# Substitutions in a minibinder directed against a Dps family protein

The target is a DNA-binding ferritin-like protein (Dps family) from Actinomycetes.

Target sequence: MRHIVETLIGNLDDKRRWRDHKTRVKALPTAYRTAAEAVERYLLRVGAFSDGHVMVDMLEDLDALFDQAAADGTPVRSIVGEDPADFAETFLASYSGKNWIDKERDRLSESIDHAEAASTPADPAEPDSTRPDSPDPDSTGEQS

Starting minibinder sequence: STVEEDMREARRLLREARREKPDSPAARAMSRLLEILIRVLRRKVAEHGGDEDSPDVQAGRDALRVGMRRLRRVLA

The two are predicted to dock like this:
């Protein structure tokens, strides 16, 4: 994981920020470090980061959240809730949105909606066999 | 609603949390999360030139709404 992350980060400032992040996490009290590392591992495996700068931004914000919680004595469960994956995914969505497959699914749907909106509203499939309006069985329906 | 409406509601909840539960560590943690979500959403809108229909902006709005729900649960 670390090697792949370092390869993703292309500029020297962001590489320094990533190293600083690792140091911040190691400095957390044990319970908070364990939780922060687990959330980070999930985020990096589930997220489809193509931009190391965005990833580092997210990790620094995660660090700030855990640093404050540790300083305030906030129990780990109060940070992540009863569904830690849901917490992590909510956090992830702020930075990368949906993962890249979900983004592509949405892009496809939007493209089809735009194509449909650009044409005259016609029934692109026959009103098909649910519509009794077809005057002839010639519309038998496999093709077209 | 708009991004600005969502952010306004989030800021209202932050003020409520400070007033109602100033000494609650859980409320502080959820307030910090919400502050992060606000800042990131504002940046994402700027990056998309005000295109609030972008999937990234909409995902950020959804995350903000979840963050607000988490804070509301702590305040209840």
């Amino acid at each position: 994981m670390r090697h792949i992350v370092e390869t993703l980060i292309g500029n020297l400032d962001d590489k320094r920020r990533w190293r600083d992040h690792k140091t911040r996490v190691k400095a957390l009290p044990t319970a908070y470090r364990t939780a922060a590392e687990a959330v980070e591992r999930y985020l990096l495996r589930v997220g489809a980061f193509s931009d190391g700068h965005v990833m580092v931004d997210m990790l620094e914000d995660l660090d700030a959240l855990f640093d404050q919680a540790a300083a305030d004595g906030t129990p780990v469960r109060s940070i992540v809730g009863e569904d830690p994956a849901d917490f992590a995914e909510t956090f992830l969505a702020s930075y990368s949105g949906k993962n890249w497959i979900d983004k592509e699914r949405d892009r496809l749907s939007e493209s089809i909606d735009h194509a449909e909106a650009a044409s005259t509203p016609a029934d692109p499939a026959e009103p098909d066999s649910t519509r009794p309006d077809s005057p002839d069985p010639d519309s038998t329906g496999e093709q077209s | 609603s708009t991004v600005e409406e969502d952010m306004r509601e989030a800021r209202r909840l932050l003020r409520e949390a400070r007033r109602e539960k100033p000494d609650s560590p859980a409320a502080r943690a959820m307030s910090r999360l919400l502050e992060i979500l606000i800042r990131v959403l504002r940046r994402k809108v700027a990056e998309h030139g005000g295109d609030e229909d972008s999937p990234d902006v909409q995902a950020g709005r959804d995350a903000l709404r979840v963050g607000m729900r988490r804070l509301r649960r702590v305040l209840a």

All structures and outcomes described here are computed predictions rather than measurements, and real binding may differ.

## 1. A63L and G67M

With A63L and G67M together in binder helix 3, predicted binding is much weaker. In the starting design, Ala63 rests against target Thr90, while Gly67 has no consistent partner. The mutant cannot be placed reliably on the target. Both substitutions add bulk, so crowding is plausible, but their effects cannot be separated. The starting design remains the template, the best design so far on which each mutant is built.

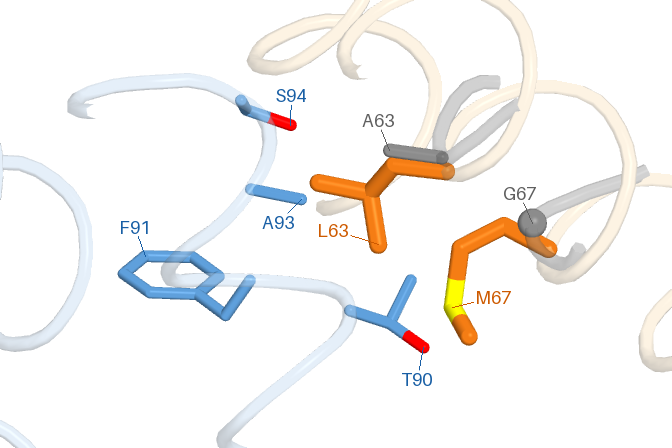
A63L and G67M overlaid on the template's pose, with old side chains in gray, new ones in orange and target Thr90, Phe91, Ala93 and Ser94 in blue. The close-ups each come from a single predicted structure, whose polar contacts are dashed; the description keeps to bonds found in a majority of the models.

## 2. I36H and K44T

The helix 2 pair I36H and K44T is predicted to be strongly deleterious. Binder Ile36 lies against target Asp61, and Lys44 hydrogen bonds to the backbone of target Ser94 and Tyr95. Threonine probably cannot match the reach of lysine, and histidine replaces an aliphatic group with a polar ring. Either could matter, as the mutant yields no dependable bound model.

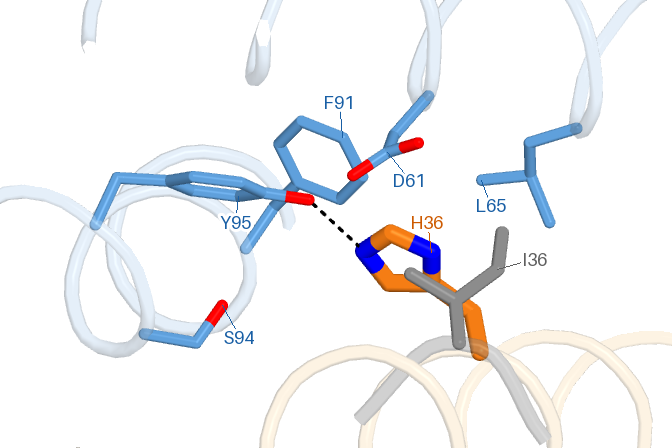
I36H among target Asp61, Leu65, Phe91, Ser94 and Tyr95.

## 3. R28M and D53A

Combining R28M with D53A gives a mutant that is far inferior by the score. Binder Arg28 forms a salt bridge with target Asp72 and a backbone hydrogen bond to target Gln68, whereas Asp53 sits in a binder loop without lasting target contact. Loss of the charge pair is the more obvious explanation, although the mutant's placement is uncertain and an indirect effect of D53A remains possible.

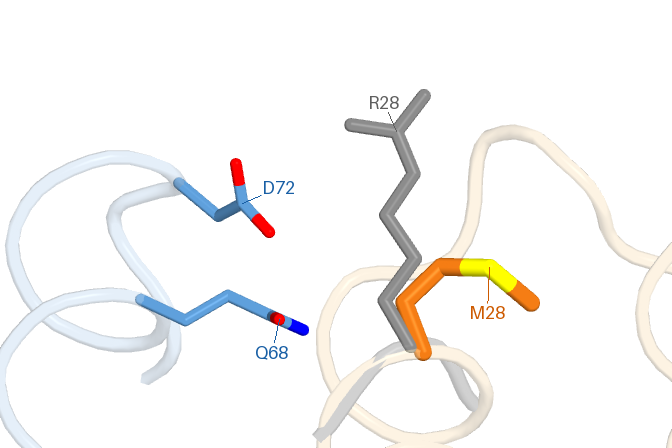
R28M superimposed on the template's pose, beside target Gln68 and Asp72.

## 4. R43Y

R43Y alone makes predicted binding much weaker. In the template, Arg43 of helix 2 pairs with target Asp57, while the mutant has no well-defined position on the target. Tyrosine can donate a hydrogen bond, but it lacks the positive charge and flexibility of arginine, which may make it a poor partner for this carboxylate.

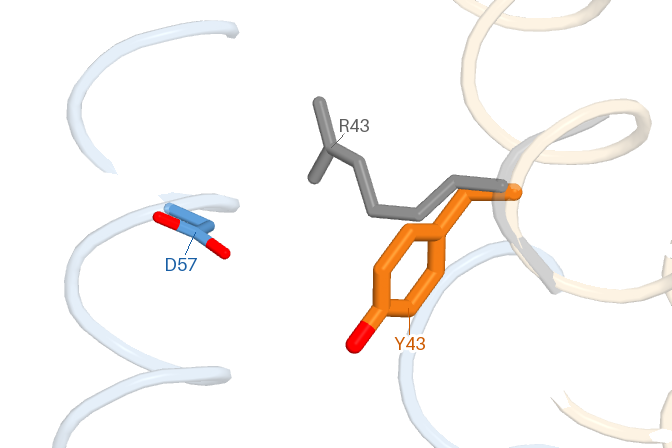
R43Y shown with target Asp57.

## 5. R32A

The truncation R32A in helix 2 is predicted to be highly deleterious. Binder Arg32 lies along target Leu65 and Gln68, which alanine only grazes, and the salt bridge from binder Arg43 to target Asp57 also disappears. Arginine carries a long hydrocarbon stem beneath its charge, and here that length appears to supply useful packing surface.

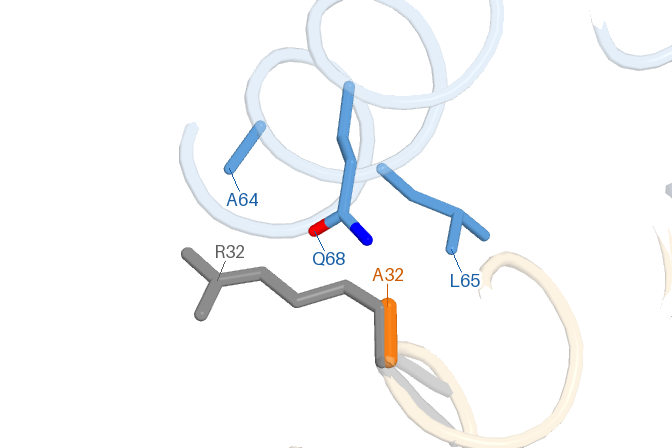
R32A opposite target Ala64, Leu65 and Gln68.

## 6. R28K and R32D

Predicted binding is far weaker when R28K accompanies R32D. Binder Lys28 keeps the salt bridge to target Asp72 but not the backbone hydrogen bond to Gln68, and the new Asp32 brings a negative charge close to that same Asp72. Binder Pro25 and Arg43 lose their polar links to target Thr74 and Asp57, respectively. Repulsion is a likely contributor, though the lysine may also carry a cost.

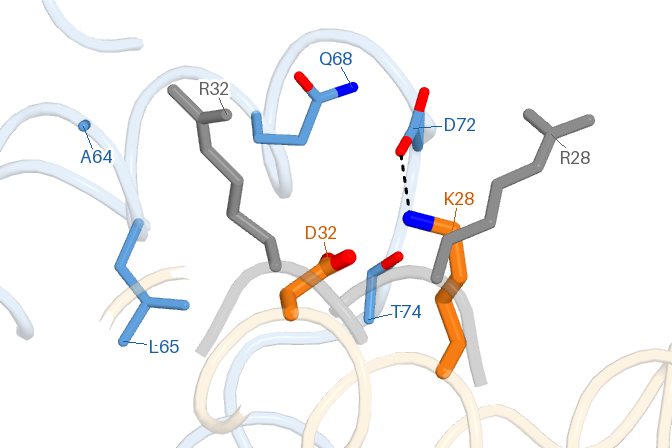
R28K and R32D near target Leu65, Gln68, Asp72 and Thr74.

## 7. L33F

L33F, in helix 2, is predicted to be beneficial. Binder Leu33 contacts a hydrophobic patch formed by target Leu65, Phe87 and Phe91. Phenylalanine preserves these contacts and also reaches target Thr90. The larger ring probably fills the space more completely, and its aromatic neighbours suit it chemically. This mutant becomes the template.

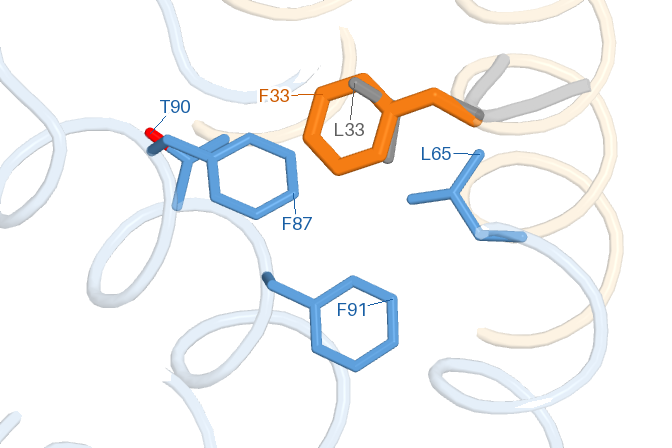
L33F with target Leu65, Phe87, Thr90 and Phe91.

## 8. R39H

Compared with the Phe33 template, R39H is far inferior by the score. Arg39 of binder helix 2 forms a salt bridge with target Asp61, whereas histidine, shorter and mostly uncharged at neutral pH, finds no stable partner. Binder Arg32 also leaves target Leu65, and binder Arg70 loses its hydrogen bond to the backbone of target Val80, suggesting that the charge pair helps seat the wider interface.

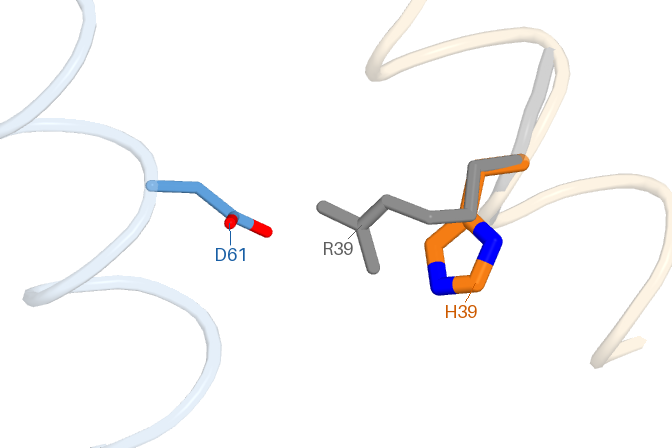
R39H shown with target Asp61.

## 9. R39E

The charge reversal R39E likewise leaves predicted binding much weaker. Glutamate cannot form a salt bridge with target Asp61 and makes no persistent target contact, while binder Ala63 comes away from target Thr90. Repulsion may play a part, but since histidine also fares poorly, loss of the long cationic side chain is the simpler shared explanation.

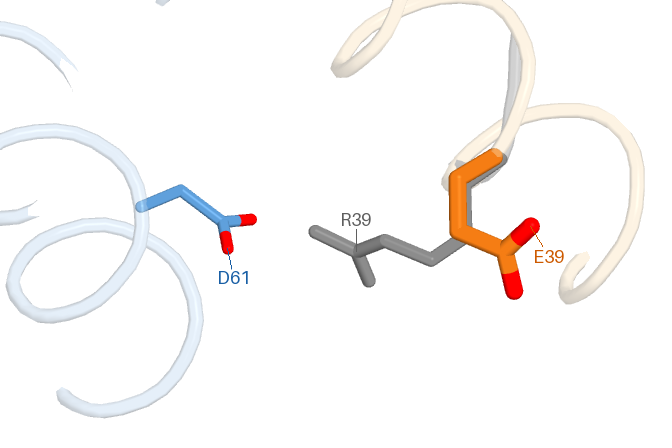
R39E and target Asp61.

## 10. M30E and V40A

Together, M30E and V40A in helix 2 are predicted to be strongly deleterious. Binder Met30 contacts target Ile79, whereas Glu30 merely brushes Ser78. Ala40 still meets target Ser94 and Tyr95, as valine does.

Binder Ile36 gains contact with target Leu65, and Arg43 pairs with target Asp61. However, binder Lys44 and Arg70 lose hydrogen bonds to the target backbone, and Ala59 leaves target Gly97. Exchanging a hydrophobic contact for a charge may be costly, although neither substitution is tested alone.

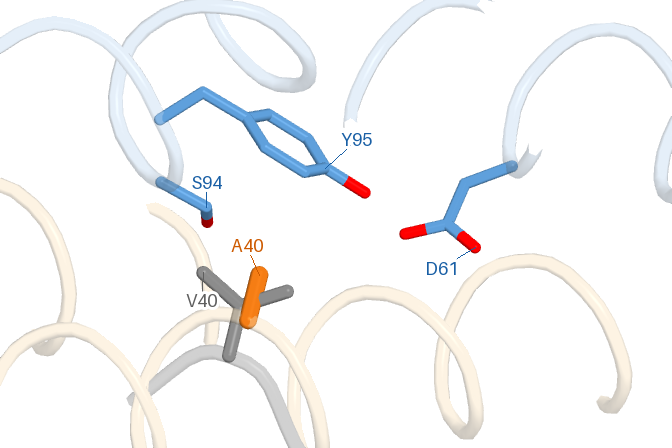
V40A near target Asp61, Ser94 and Tyr95.

## 11. A29W

The A29W mutant is markedly inferior by the score. Ala29 of binder helix 2 only skims target Leu65, Gln68 and Thr74, while tryptophan packs against Leu65, Ala69, Ile79 and Phe87. Binder Ile36 also reaches target Leu65, yet binder Met30, Lys44 and Ala63 lose interactions with target Ile79, Tyr95 and Thr90, respectively. The bulky indole seems to win local contacts at the expense of the overall fit.

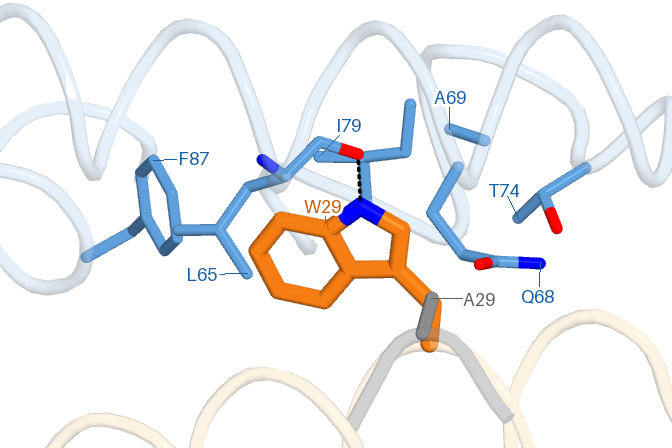
A29W among target Leu65, Ala69, Ile79 and Phe87.

## 12. F33A and R39D

With F33A and R39D combined, predicted binding is far weaker. Alanine removes the ring that contacts target Leu65, Phe87, Thr90 and Phe91, and aspartate reverses the charge that pairs with target Asp61. No reliable complex emerges. Earlier mutants suggest that both positions matter, but the share due to each is unknown.

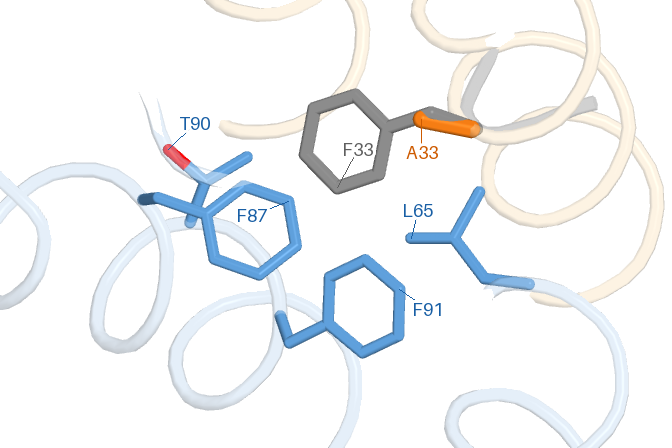
F33A with target Leu65, Phe87, Thr90 and Phe91.

## 13. G60Y and R70L

The helix 3 substitutions G60Y and R70L are jointly predicted to be highly deleterious. Binder Gly60 lies just within reach of target Ala93. Binder Arg70 pairs with target Asp86, hydrogen bonds to the Val80 backbone and leans on Phe87. Leucine cannot supply those polar interactions, and tyrosine may be too large for position 60, but the mutant's orientation is too uncertain to distinguish these possibilities.

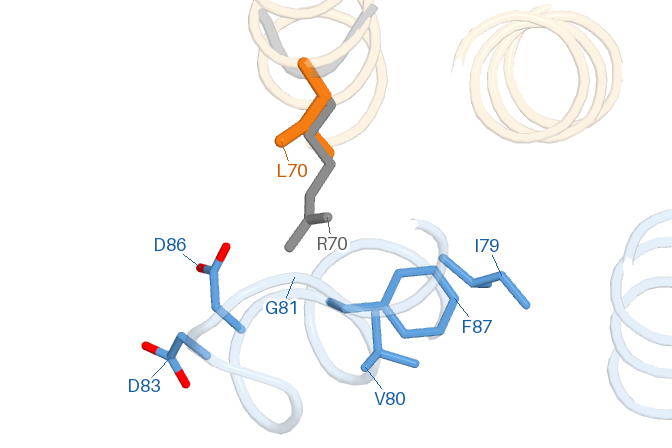
R70L overlaid on the template's pose, near target Val80, Asp83, Asp86 and Phe87.

## 14. V40N and Q58R

Predicted binding is stronger with V40N and Q58R. Binder Asn40 retains the packing of valine against target Ser94 and Tyr95 and adds a hydrogen bond to Ser94. One turn along helix 2, Lys44 gains packing on both residues and a hydrogen bond to the backbone of target Ala93, although binder Ala59 loses contact with target Gly97.

Position 58, in helix 3, has no regular target partner as either glutamine or arginine. The contacts therefore point to the amide suiting this polar helix end, but an indirect contribution from Arg58 cannot be excluded. Both substitutions join Phe33 in the template.

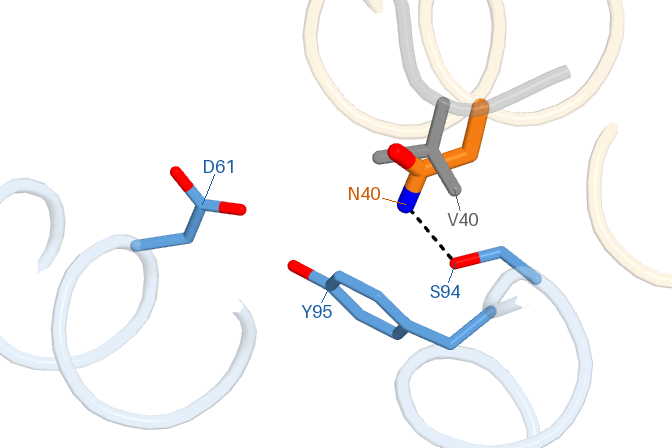
V40N beside target Asp61, Ser94 and Tyr95.

## 15. P25R

P25R, at the start of helix 2, is predicted to be neutral. Binder Pro25 contacts target Thr74 through packing and a backbone hydrogen bond. Arginine rests on both Gly73 and Thr74 and bonds to the Gly73 backbone instead. Binder Asp56 gains a hydrogen bond to the backbone of target Gly97, while binder Arg28 loses its bond to target Gln68. These exchanges appear to cancel, and the template keeps proline.

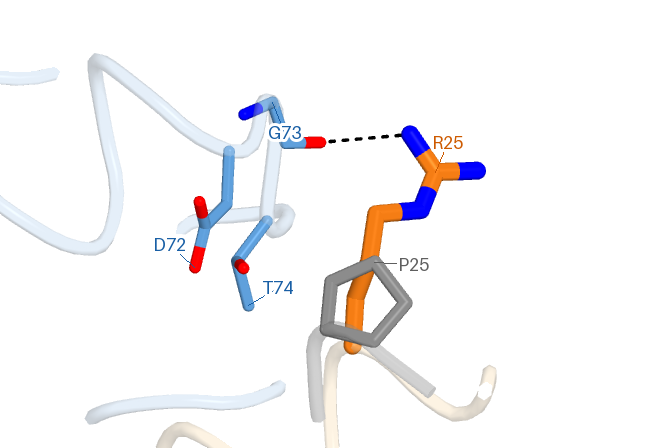
P25R next to target Asp72, Gly73 and Thr74.

## 16. A63L

Introduced alone, A63L is far inferior by the score. Binder Ala63 now sits against target Thr90 and Ser94, and leucine extends this contact to Ala93. At the same time, binder Lys44 loses its hydrogen bond to the Ala93 backbone and its packing on target Ser94 and Tyr95. The larger side chain probably disturbs a close fit, an interpretation consistent with the first mutant.

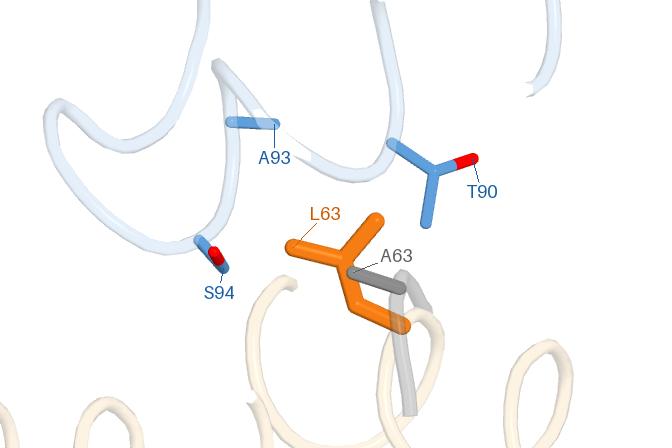
A63L facing target Thr90, Ala93 and Ser94.

## 17. I36V

The conservative substitution I36V leaves predicted binding essentially unchanged. In this template, Ile36 contacts target Phe91, whereas valine only lightly touches Asp61, Phe91 and Tyr95. Binder Arg32 trades its packing on target Leu65 for a salt bridge with Asp72, and binder Arg28 loses its backbone hydrogen bond to target Gln68. The new charge pair may offset the losses. Isoleucine is retained.

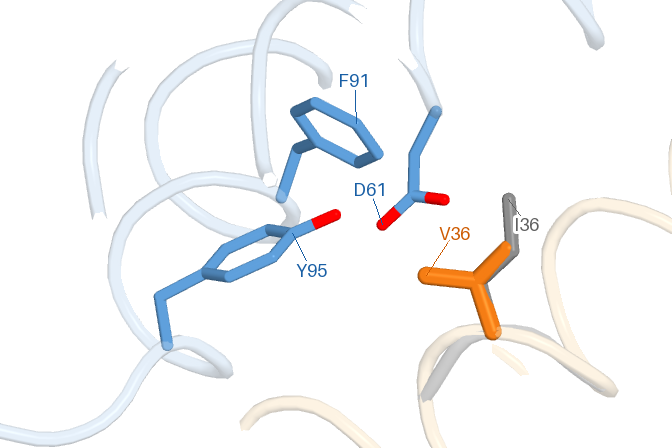
I36V near target Asp61, Phe91 and Tyr95.

## The resulting design

The best design is mutant 14, which carries L33F, V40N and Q58R. Its predicted binding is much stronger than that of the starting design, and its interface is modelled with confidence.

Final sequence: STVEEDMREARRLLREARREKPDSPAARAMSRFLEILIRNLRRKVAEHGGDEDSPDVRAGRDALRVGMRRLRRVLA

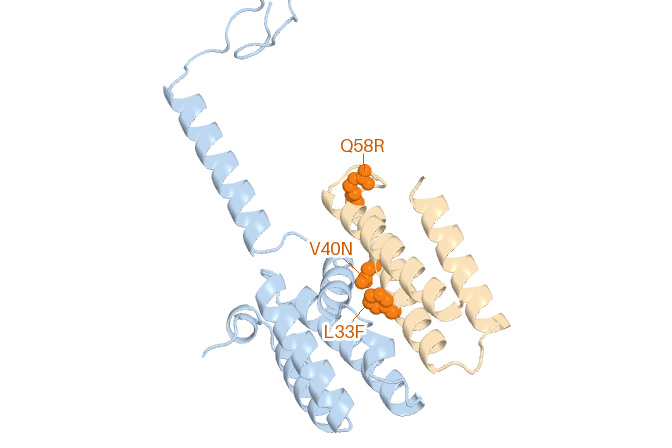
The final complex, with the target in pale blue, the binder in pale orange and the side chains introduced by L33F, V40N and Q58R as orange spheres.

## What the predictions favor

The predictions favor a hydrophobic centre bordered by long, positively charged side chains. Phenylalanine is preferred over leucine at binder position 33, against target Leu65, Phe87, Thr90 and Phe91. Nearby, binder Met30 covers target Ile79, and position 36 accepts isoleucine or valine. Binder Arg28, Arg39 and Arg70 pair with target Asp72, Asp61 and Asp86, respectively, while Arg32 supplies packing along target Leu65 and Gln68. Single substitutions support arginine at positions 32, 39 and 43, although the Arg43 salt bridge is not among the final contacts. The evidence for positions 28 and 70 comes only from double mutants.

Around target Ala93 to Tyr95, the favored arrangement uses hydrogen bonds from binder Asn40, tested only alongside Arg58, and from Lys44. The changes to avoid are removing or reversing the interfacial positive charges and replacing the small alanines with tryptophan at position 29 or leucine at position 63. Both bulky residues add contacts of their own, yet interactions elsewhere are lost and predicted binding is much weaker.